# Fitting a minibinder to a LuxR family regulator

How does a small protein grip a helical surface where greasy and charged groups sit side by side? Our site, on a LuxR family transcriptional regulator from the Pseudomonas syringae group, presents aromatic rings and small side chains between a glutamate and a pair of arginines. A binder must cover nonpolar surface without stranding those charges away from water.

Target sequence: MLRDNGTLPGSTPPSPVIQAAVLLTVKERQVLEWVAAGKTAWEIARIQECTEATVHFHTCNIRRKFDVHSLSAALVMAIRQGVISMR

Starting 63-residue binder: SNEAKKNVRAPPPDPEAVEEYIEYLKEIKGDVSEKLLLEMIETARKNFNLTDEEFEEFVRRVL

The predicted pose of the binder on its target:
């Protein structure tokens, strides 16, 4: 009897956003994850196979979306909200 | 589709996104090469879908 459709342990979180989680694009999330790993914009560009200009564009969007003035603050907010994970 | 649904696409970036990017470019332009700065400006044209007129004003505000 498997009536608990979607209450599986490995499924999405049960609660929808309580804290109005910030919506990052895939690219923005990837950039922020590399920032958490201590990478510079230049290094991220090489890893992501994009331009350094593109990385800076994502950085600006991330700061704006979290309404903060530093990537460090954005990173803390993103982890708290579950937007990214620290792998 | 009809004019009301104009190919239902992701909304354009907020005007705040454009303003924040201008301020970001001003913040870093003394720390990056001219080549990189120009690439960052062109990135804005593409990602914000700026018209030629909007792009000219964008450039004027950054430089």
């Amino acid at each position: 009897m498997l009536r608990d459709n979607g209450t599986l342990p490995g499924s999405t979180p049960p609660s929808p956003v309580i804290q109005a989680a910030v919506l990052l694009t895939v690219k923005e999330r990837q950039v922020l994850e590399w920032v958490a790993a201590g990478k510079t914009a230049w290094e991220i560009a090489r890893i992501q196979e994009c331009t350094e200009a593109t990385v800076h564009f994502h950085t600006c969007n991330i700061r704006r979306k979290f309404d903060v003035h530093s990537l460090s603050a954005a990173l803390v907010m993103a982890i708290r909200q579950g937007v990214i994970s620290m792998r | 589709s009809n004019e009301a649904k104009k190919n239902v696409r992701a909304p354009p970036p907020d005007p705040e996104a454009v303003e924040e990017y201008i301020e970001y470019l001003k913040e870093i332009k003394g720390d990056v090469s001219e080549k990189l700065l120009l690439e960052m400006i062109e990135t804005a044209r593409k990602n914000f879908n700026l018209t030629d007129e909007e792009f000219e004003e964008f450039v004027r505000r950054v430089l």

The site comprises target E52, A53, T54, H56, F57, T59, C60, R63 and R64, faced by the binder's second and third helices. Every swap is in the binder, and each mutant is built on and compared with the best design so far, the incumbent. All structures and outcomes here come from computation, not from the bench.

## Mutant 1

Q: Is predicted binding diminished by E16K+E20I?

A: No, it is greatly enhanced, and both swaps carry forward. On the second helix, E16 only grazes target R64, and K16 has no lasting contact. I20 rests against R64, as E20 did. Isoleucine may suit arginine's hydrocarbon stem, but the contacts barely change and neither swap is tested alone.

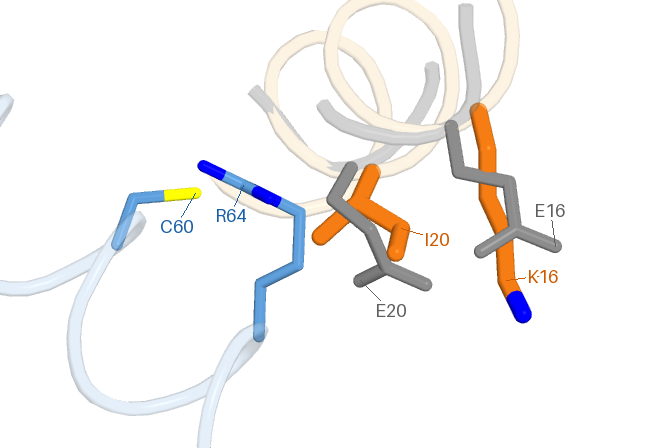
E20I and E16K near target C60 and R64, with old side chains gray, new ones orange and target residues blue. Throughout, dashed lines are the polar contacts of just the one model drawn; only those that persist from model to model count as bonds in the text.

## Mutant 2

Q: Would I20M+E27R be expected to bind less well than the incumbent?

A: Yes, far less well, with no reliable placement on the target. Methionine is a floppier replacement for I20 against target R64. Binder E27, farther along the second helix, forms a salt bridge with target R63, so reversing its charge plausibly brings repulsion.

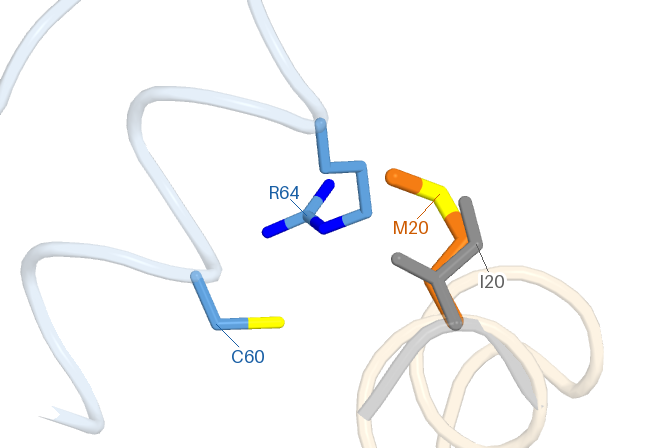
I20M with target C60 and R64, overlaid on the earlier design's pose.

## Mutant 3

Q: Can you tell me whether A17Q+N47Y loses or gains predicted affinity?

A: It loses heavily, and its docking is uncertain. Binder A17 lies against target R64, while N47, on the third helix, meets target F57. Both replacements are larger, so either might crowd a close fit.

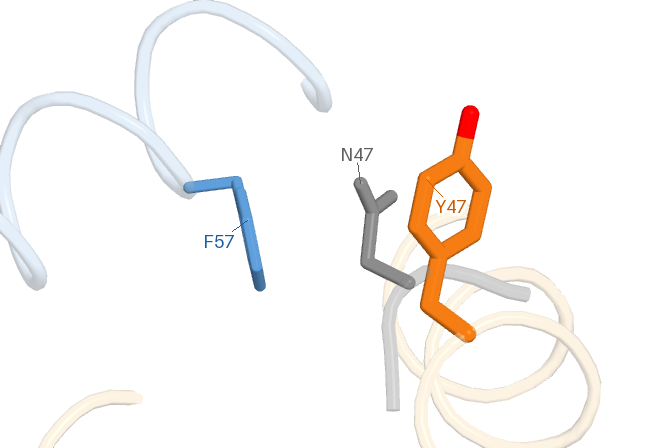
N47Y with target F57, overlaid on the earlier design's pose.

## Mutant 4

Q: Does Y24N+L36G diminish modelled binding?

A: Yes, sharply, and no convincing complex emerges. Binder Y24 hydrogen-bonds to target H56 and lies across H56, T59, C60 and R63, a span asparagine is unlikely to cover. Glycine removes the third-helix leucine that meets target E52 and A53.

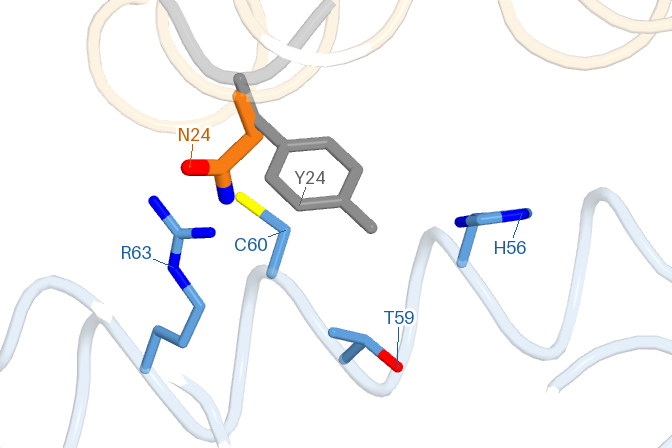
Y24N with target H56, T59, C60 and R63, overlaid on the earlier design's pose.

## Mutant 5

Q: Would Y24E+E39P bind less well in the prediction?

A: Yes, much less well, with no settled position. Glutamate could in principle pair with target R63, but it lacks tyrosine's broad ring. Binder E39 only brushes target A53, yet proline there may distort the third helix.

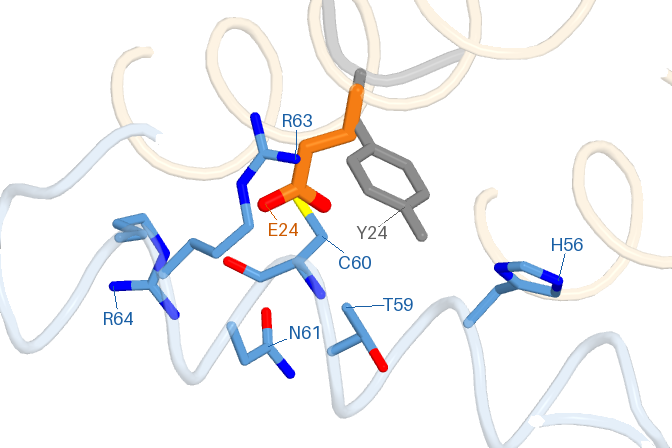
Y24E with target H56, T59, C60, N61, R63 and R64, overlaid on the earlier design's pose.

## Mutant 6

Q: Does I20Y+Y24E lose or gain computed affinity?

A: It loses a great deal, and cannot be placed with confidence. The proline is absent this time, which strengthens suspicion of Y24E. Still, a bulky tyrosine replacing I20 beside target R64 could do its own damage.

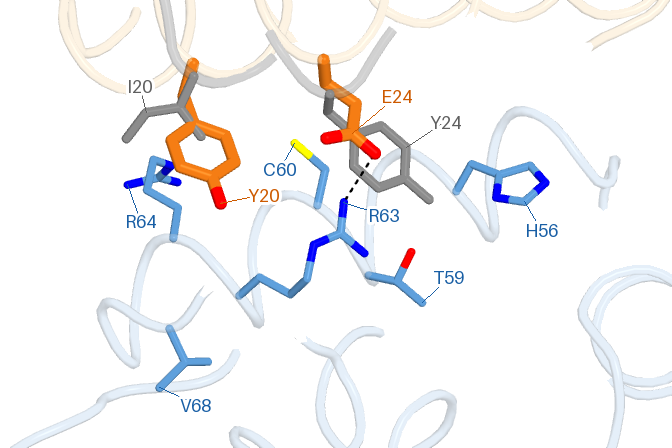
Y24E and I20Y with target H56, T59, C60, R63, R64 and V68.

## Mutant 7

Q: Is predicted binding weakened by A17G+K26L?

A: Yes, severely, leaving the arrangement in doubt. Glycine removes the methyl group touching target R64 and tends to loosen helices. Binder K26 has no steady partner on the target, so any effect of leucine there is probably indirect.

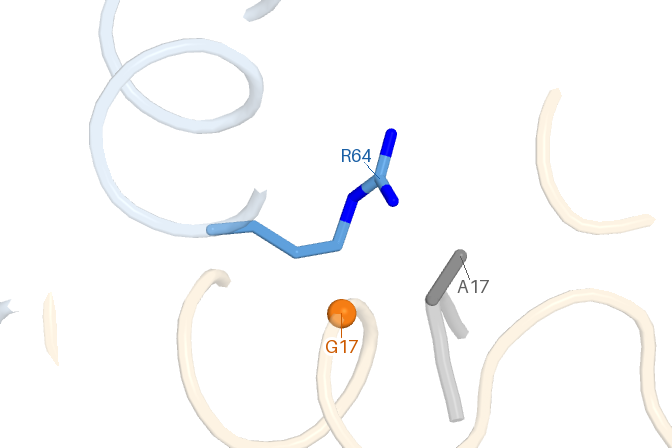
A17G with target R64.

## Mutant 8

Q: Should we expect L36V+N47T to bind less well?

A: Yes, far less well, without a dependable docking. Valine may fall short of target E52 and A53, which L36 reaches, while threonine reshapes the contact with target F57. Both branch near the backbone, which may also unsettle the third helix.

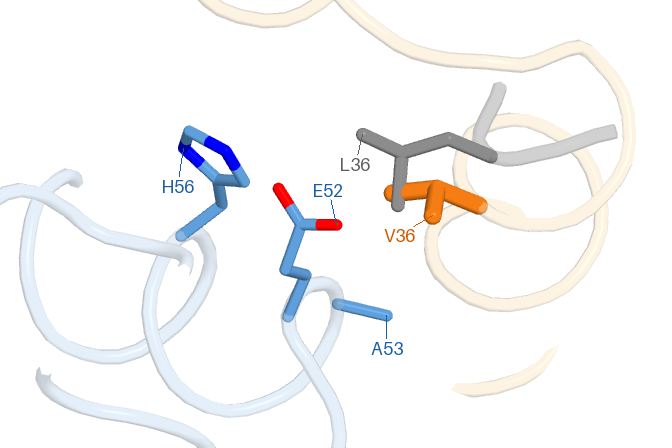
L36V with target E52, A53 and H56.

## Mutant 9

Q: Tell me, does E27S+T43D lose or gain predicted affinity?

A: It loses badly, and no trustworthy placement remains. Serine cannot keep the salt bridge to target R63. On the third helix, T43 rests against target F57, where aspartate would probably be costly to strip of water.

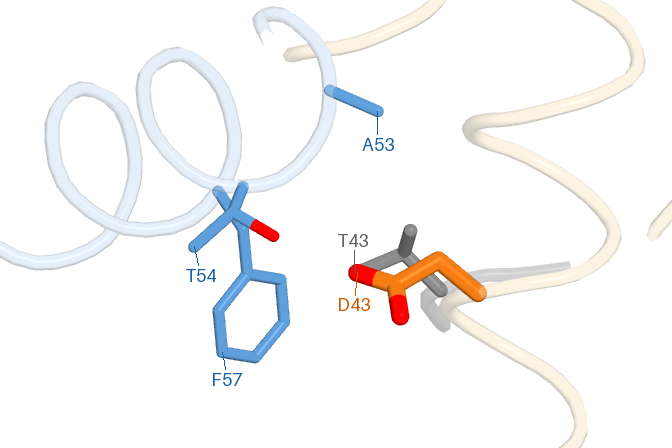
T43D with target A53, T54 and F57, overlaid on the earlier design's pose.

## Mutant 10

Q: Is modelled binding diminished in I20G+Y21N?

A: Yes, greatly. G20 gives up target R64 and merely skims C60. Binder Y21 covers target F57 and C60, whereas N21 keeps only C60. Elsewhere, binder T43 picks up target A53, but Y24 loses target T59 and I28 loses target H56. Shrinking these neighbours seems to shift the second helix's seating.

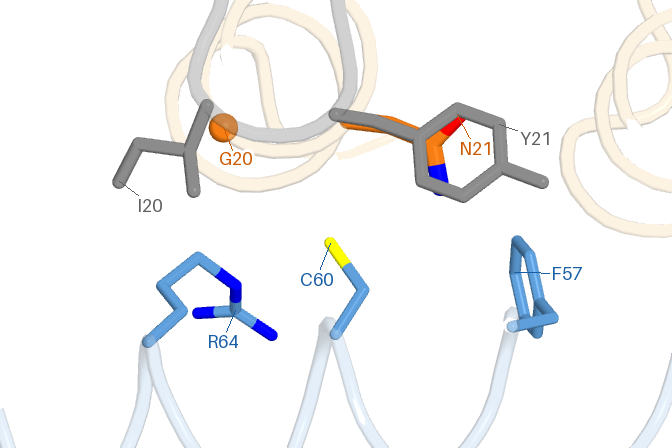
Y21N and I20G with target F57, C60 and R64.

## Mutant 11

Q: Would T43F+N47G be predicted to bind less well?

A: Yes, by a wide margin, and its position is unresolved. Both original binder residues touch target F57. Phenylalanine might offer stacking but may be too large here, while glycine leaves no side chain to meet the ring.

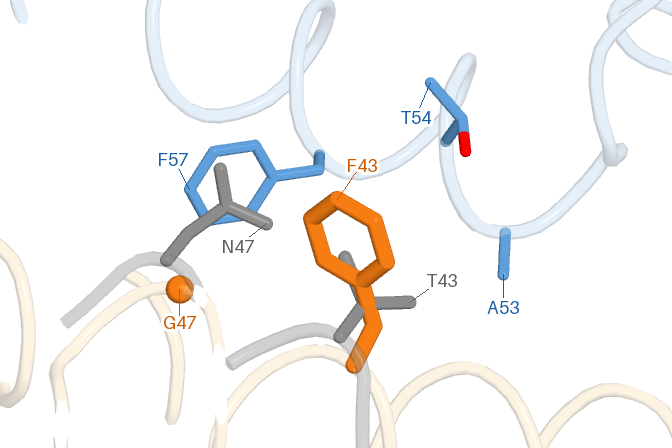
T43F and N47G with target A53, T54 and F57.

## Mutant 12

Q: Is computed affinity lost or gained with K16E+L36E?

A: Much is lost, along with any clear docking. K16E restores the starting residue where lysine has no steady contact. L36E puts a carboxylate where leucine meets target E52 and A53, so like charges may repel.

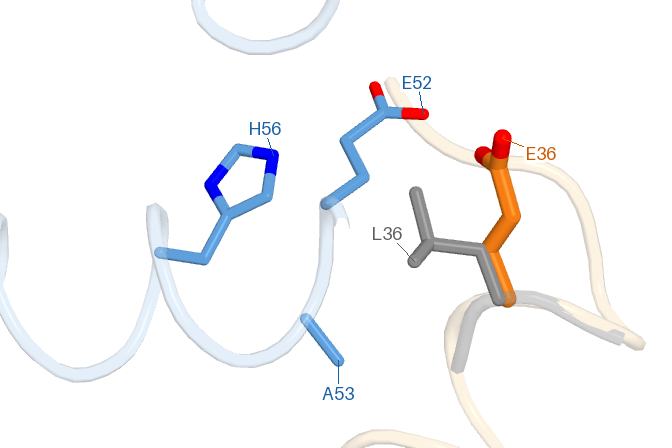
L36E with target E52, A53 and H56, overlaid on the earlier design's pose.

## Mutant 13

Q: Does Y24M+I28H reduce predicted binding?

A: Yes, drastically, with no credible complex. Methionine is greasy but has neither tyrosine's ring nor its hydroxyl, so the hydrogen bond to target H56 is presumably forfeited. Histidine also replaces I28, the next turn's contact with H56.

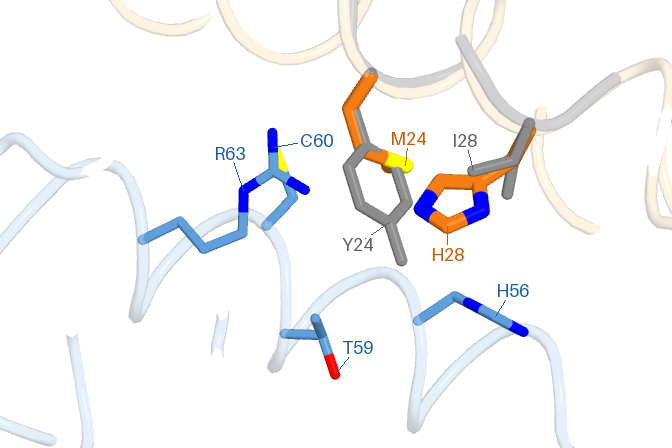
Y24M and I28H with target H56, T59, C60 and R63, overlaid on the earlier design's pose.

## Mutant 14

Q: Would I28A+M40Y bind less well, as modelled?

A: Yes, far less well, and the docking is doubtful. Alanine trims a contact with target H56. Binder M40, on the third helix, fits against target A53 and H56, where a rigid ring may not follow methionine's flexible path.

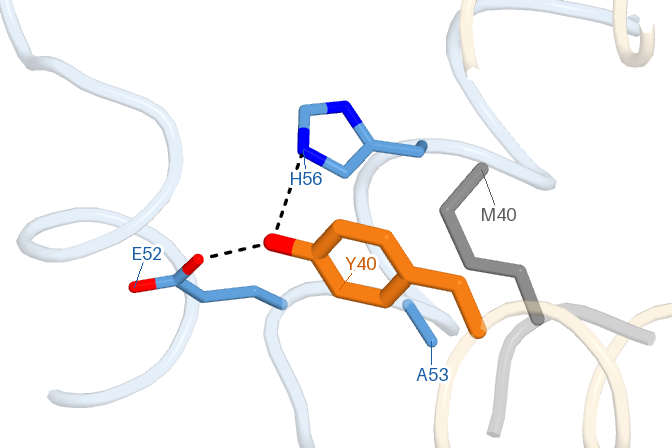
M40Y with target E52, A53 and H56.

## Mutant 15

Q: Can you say whether I20A+T43V loses or gains predicted affinity?

A: It gains, and becomes the incumbent. A20 still meets target R64, so that contact needs no large side chain. V43 exchanges threonine's hydroxyl for a methyl, keeping target F57 and adding A53. A nonpolar group of similar size plausibly suits this patch, though the credit cannot be divided.

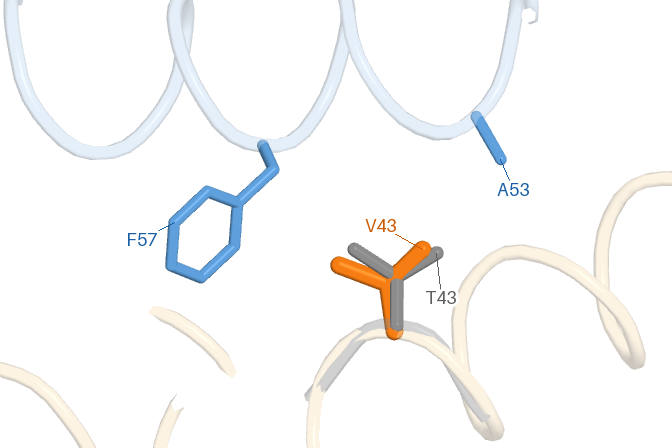
T43V with target A53 and F57.

## Mutant 16

Q: Is computed binding diminished by Y21W+E27R?

A: Yes, steeply, with no secure placement. Tryptophan may overfill Y21's space against target F57 and C60. The charge reversal opposite target R63 also appears in mutant 2, making it a repeat suspect.

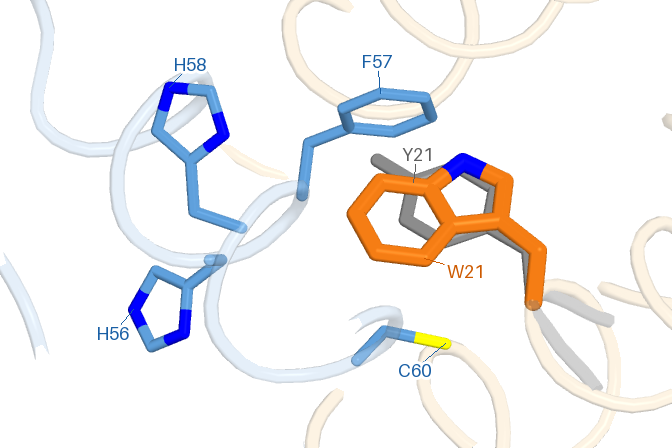
Y21W with target H56, F57, H58 and C60, overlaid on the earlier design's pose.

## Mutant 17

Q: Would I28S+L63Q be expected to bind less well than the incumbent?

A: No, it is predicted to bind better, and both swaps stay. By now I28 only grazes target H56, and S28 makes no steady contact. Neither does binder residue 63, in the terminal loop, before or after. The contacts do not explain the gain, but I28 looks dispensable, which turns suspicion toward M40Y in mutant 14.

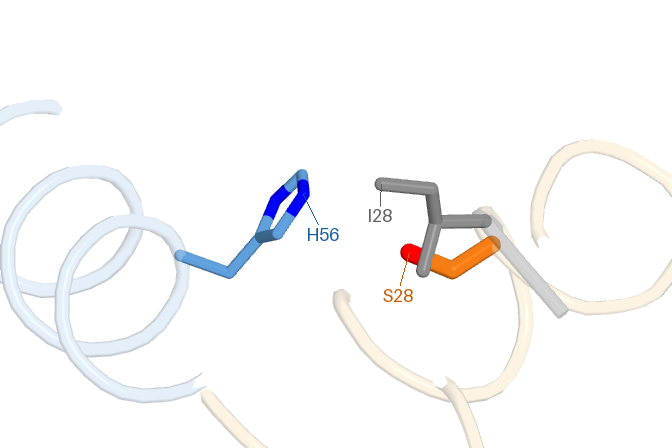
I28S with target H56.

## What this target wants

The best design is mutant 17, carrying E16K+E20A+I28S+T43V+L63Q. Its modelled interface is confident, and its predicted binding far exceeds the start's.

Final sequence: SNEAKKNVRAPPPDPKAVEAYIEYLKESKGDVSEKLLLEMIEVARKNFNLTDEEFEEFVRRVQ

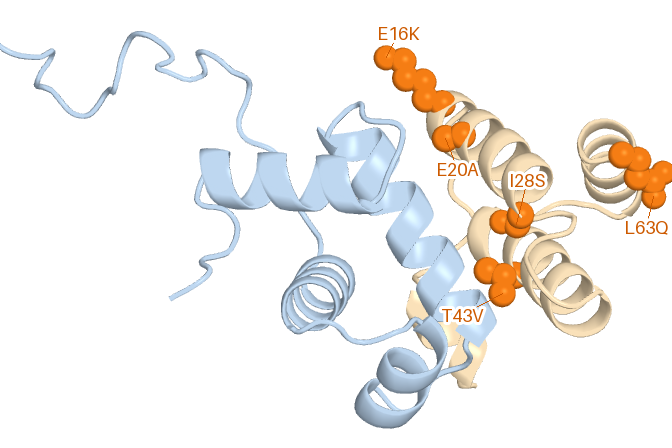
The whole final complex, with the target pale blue, the binder pale orange and side chains that differ from the start as orange spheres.

Because the swaps come in pairs, each preference is an inference. On the binder's second helix, the predictions favor Y24 across target H56, T59, C60 and R63, with its hydrogen bond to H56. They also favor Y21 over F57 and C60, an acid at 27 for R63, and alanines at 17 and 20 against R64, although isoleucine also serves at 20. Binder positions 16, 28 and 63 can be polar and need no steady contact.

On the third helix, they favor L36 against target E52 and A53, flexible M40 against A53 and H56, and compact, nonpolar V43 against A53 and F57. Binder N47 and F48 complete the cover of F57.

They disfavor replacing either interface tyrosine, reversing the charge at 27, placing acids at 36 or 43, forcing rings into 40, 43 or 47, and introducing glycine or proline into the contact helices.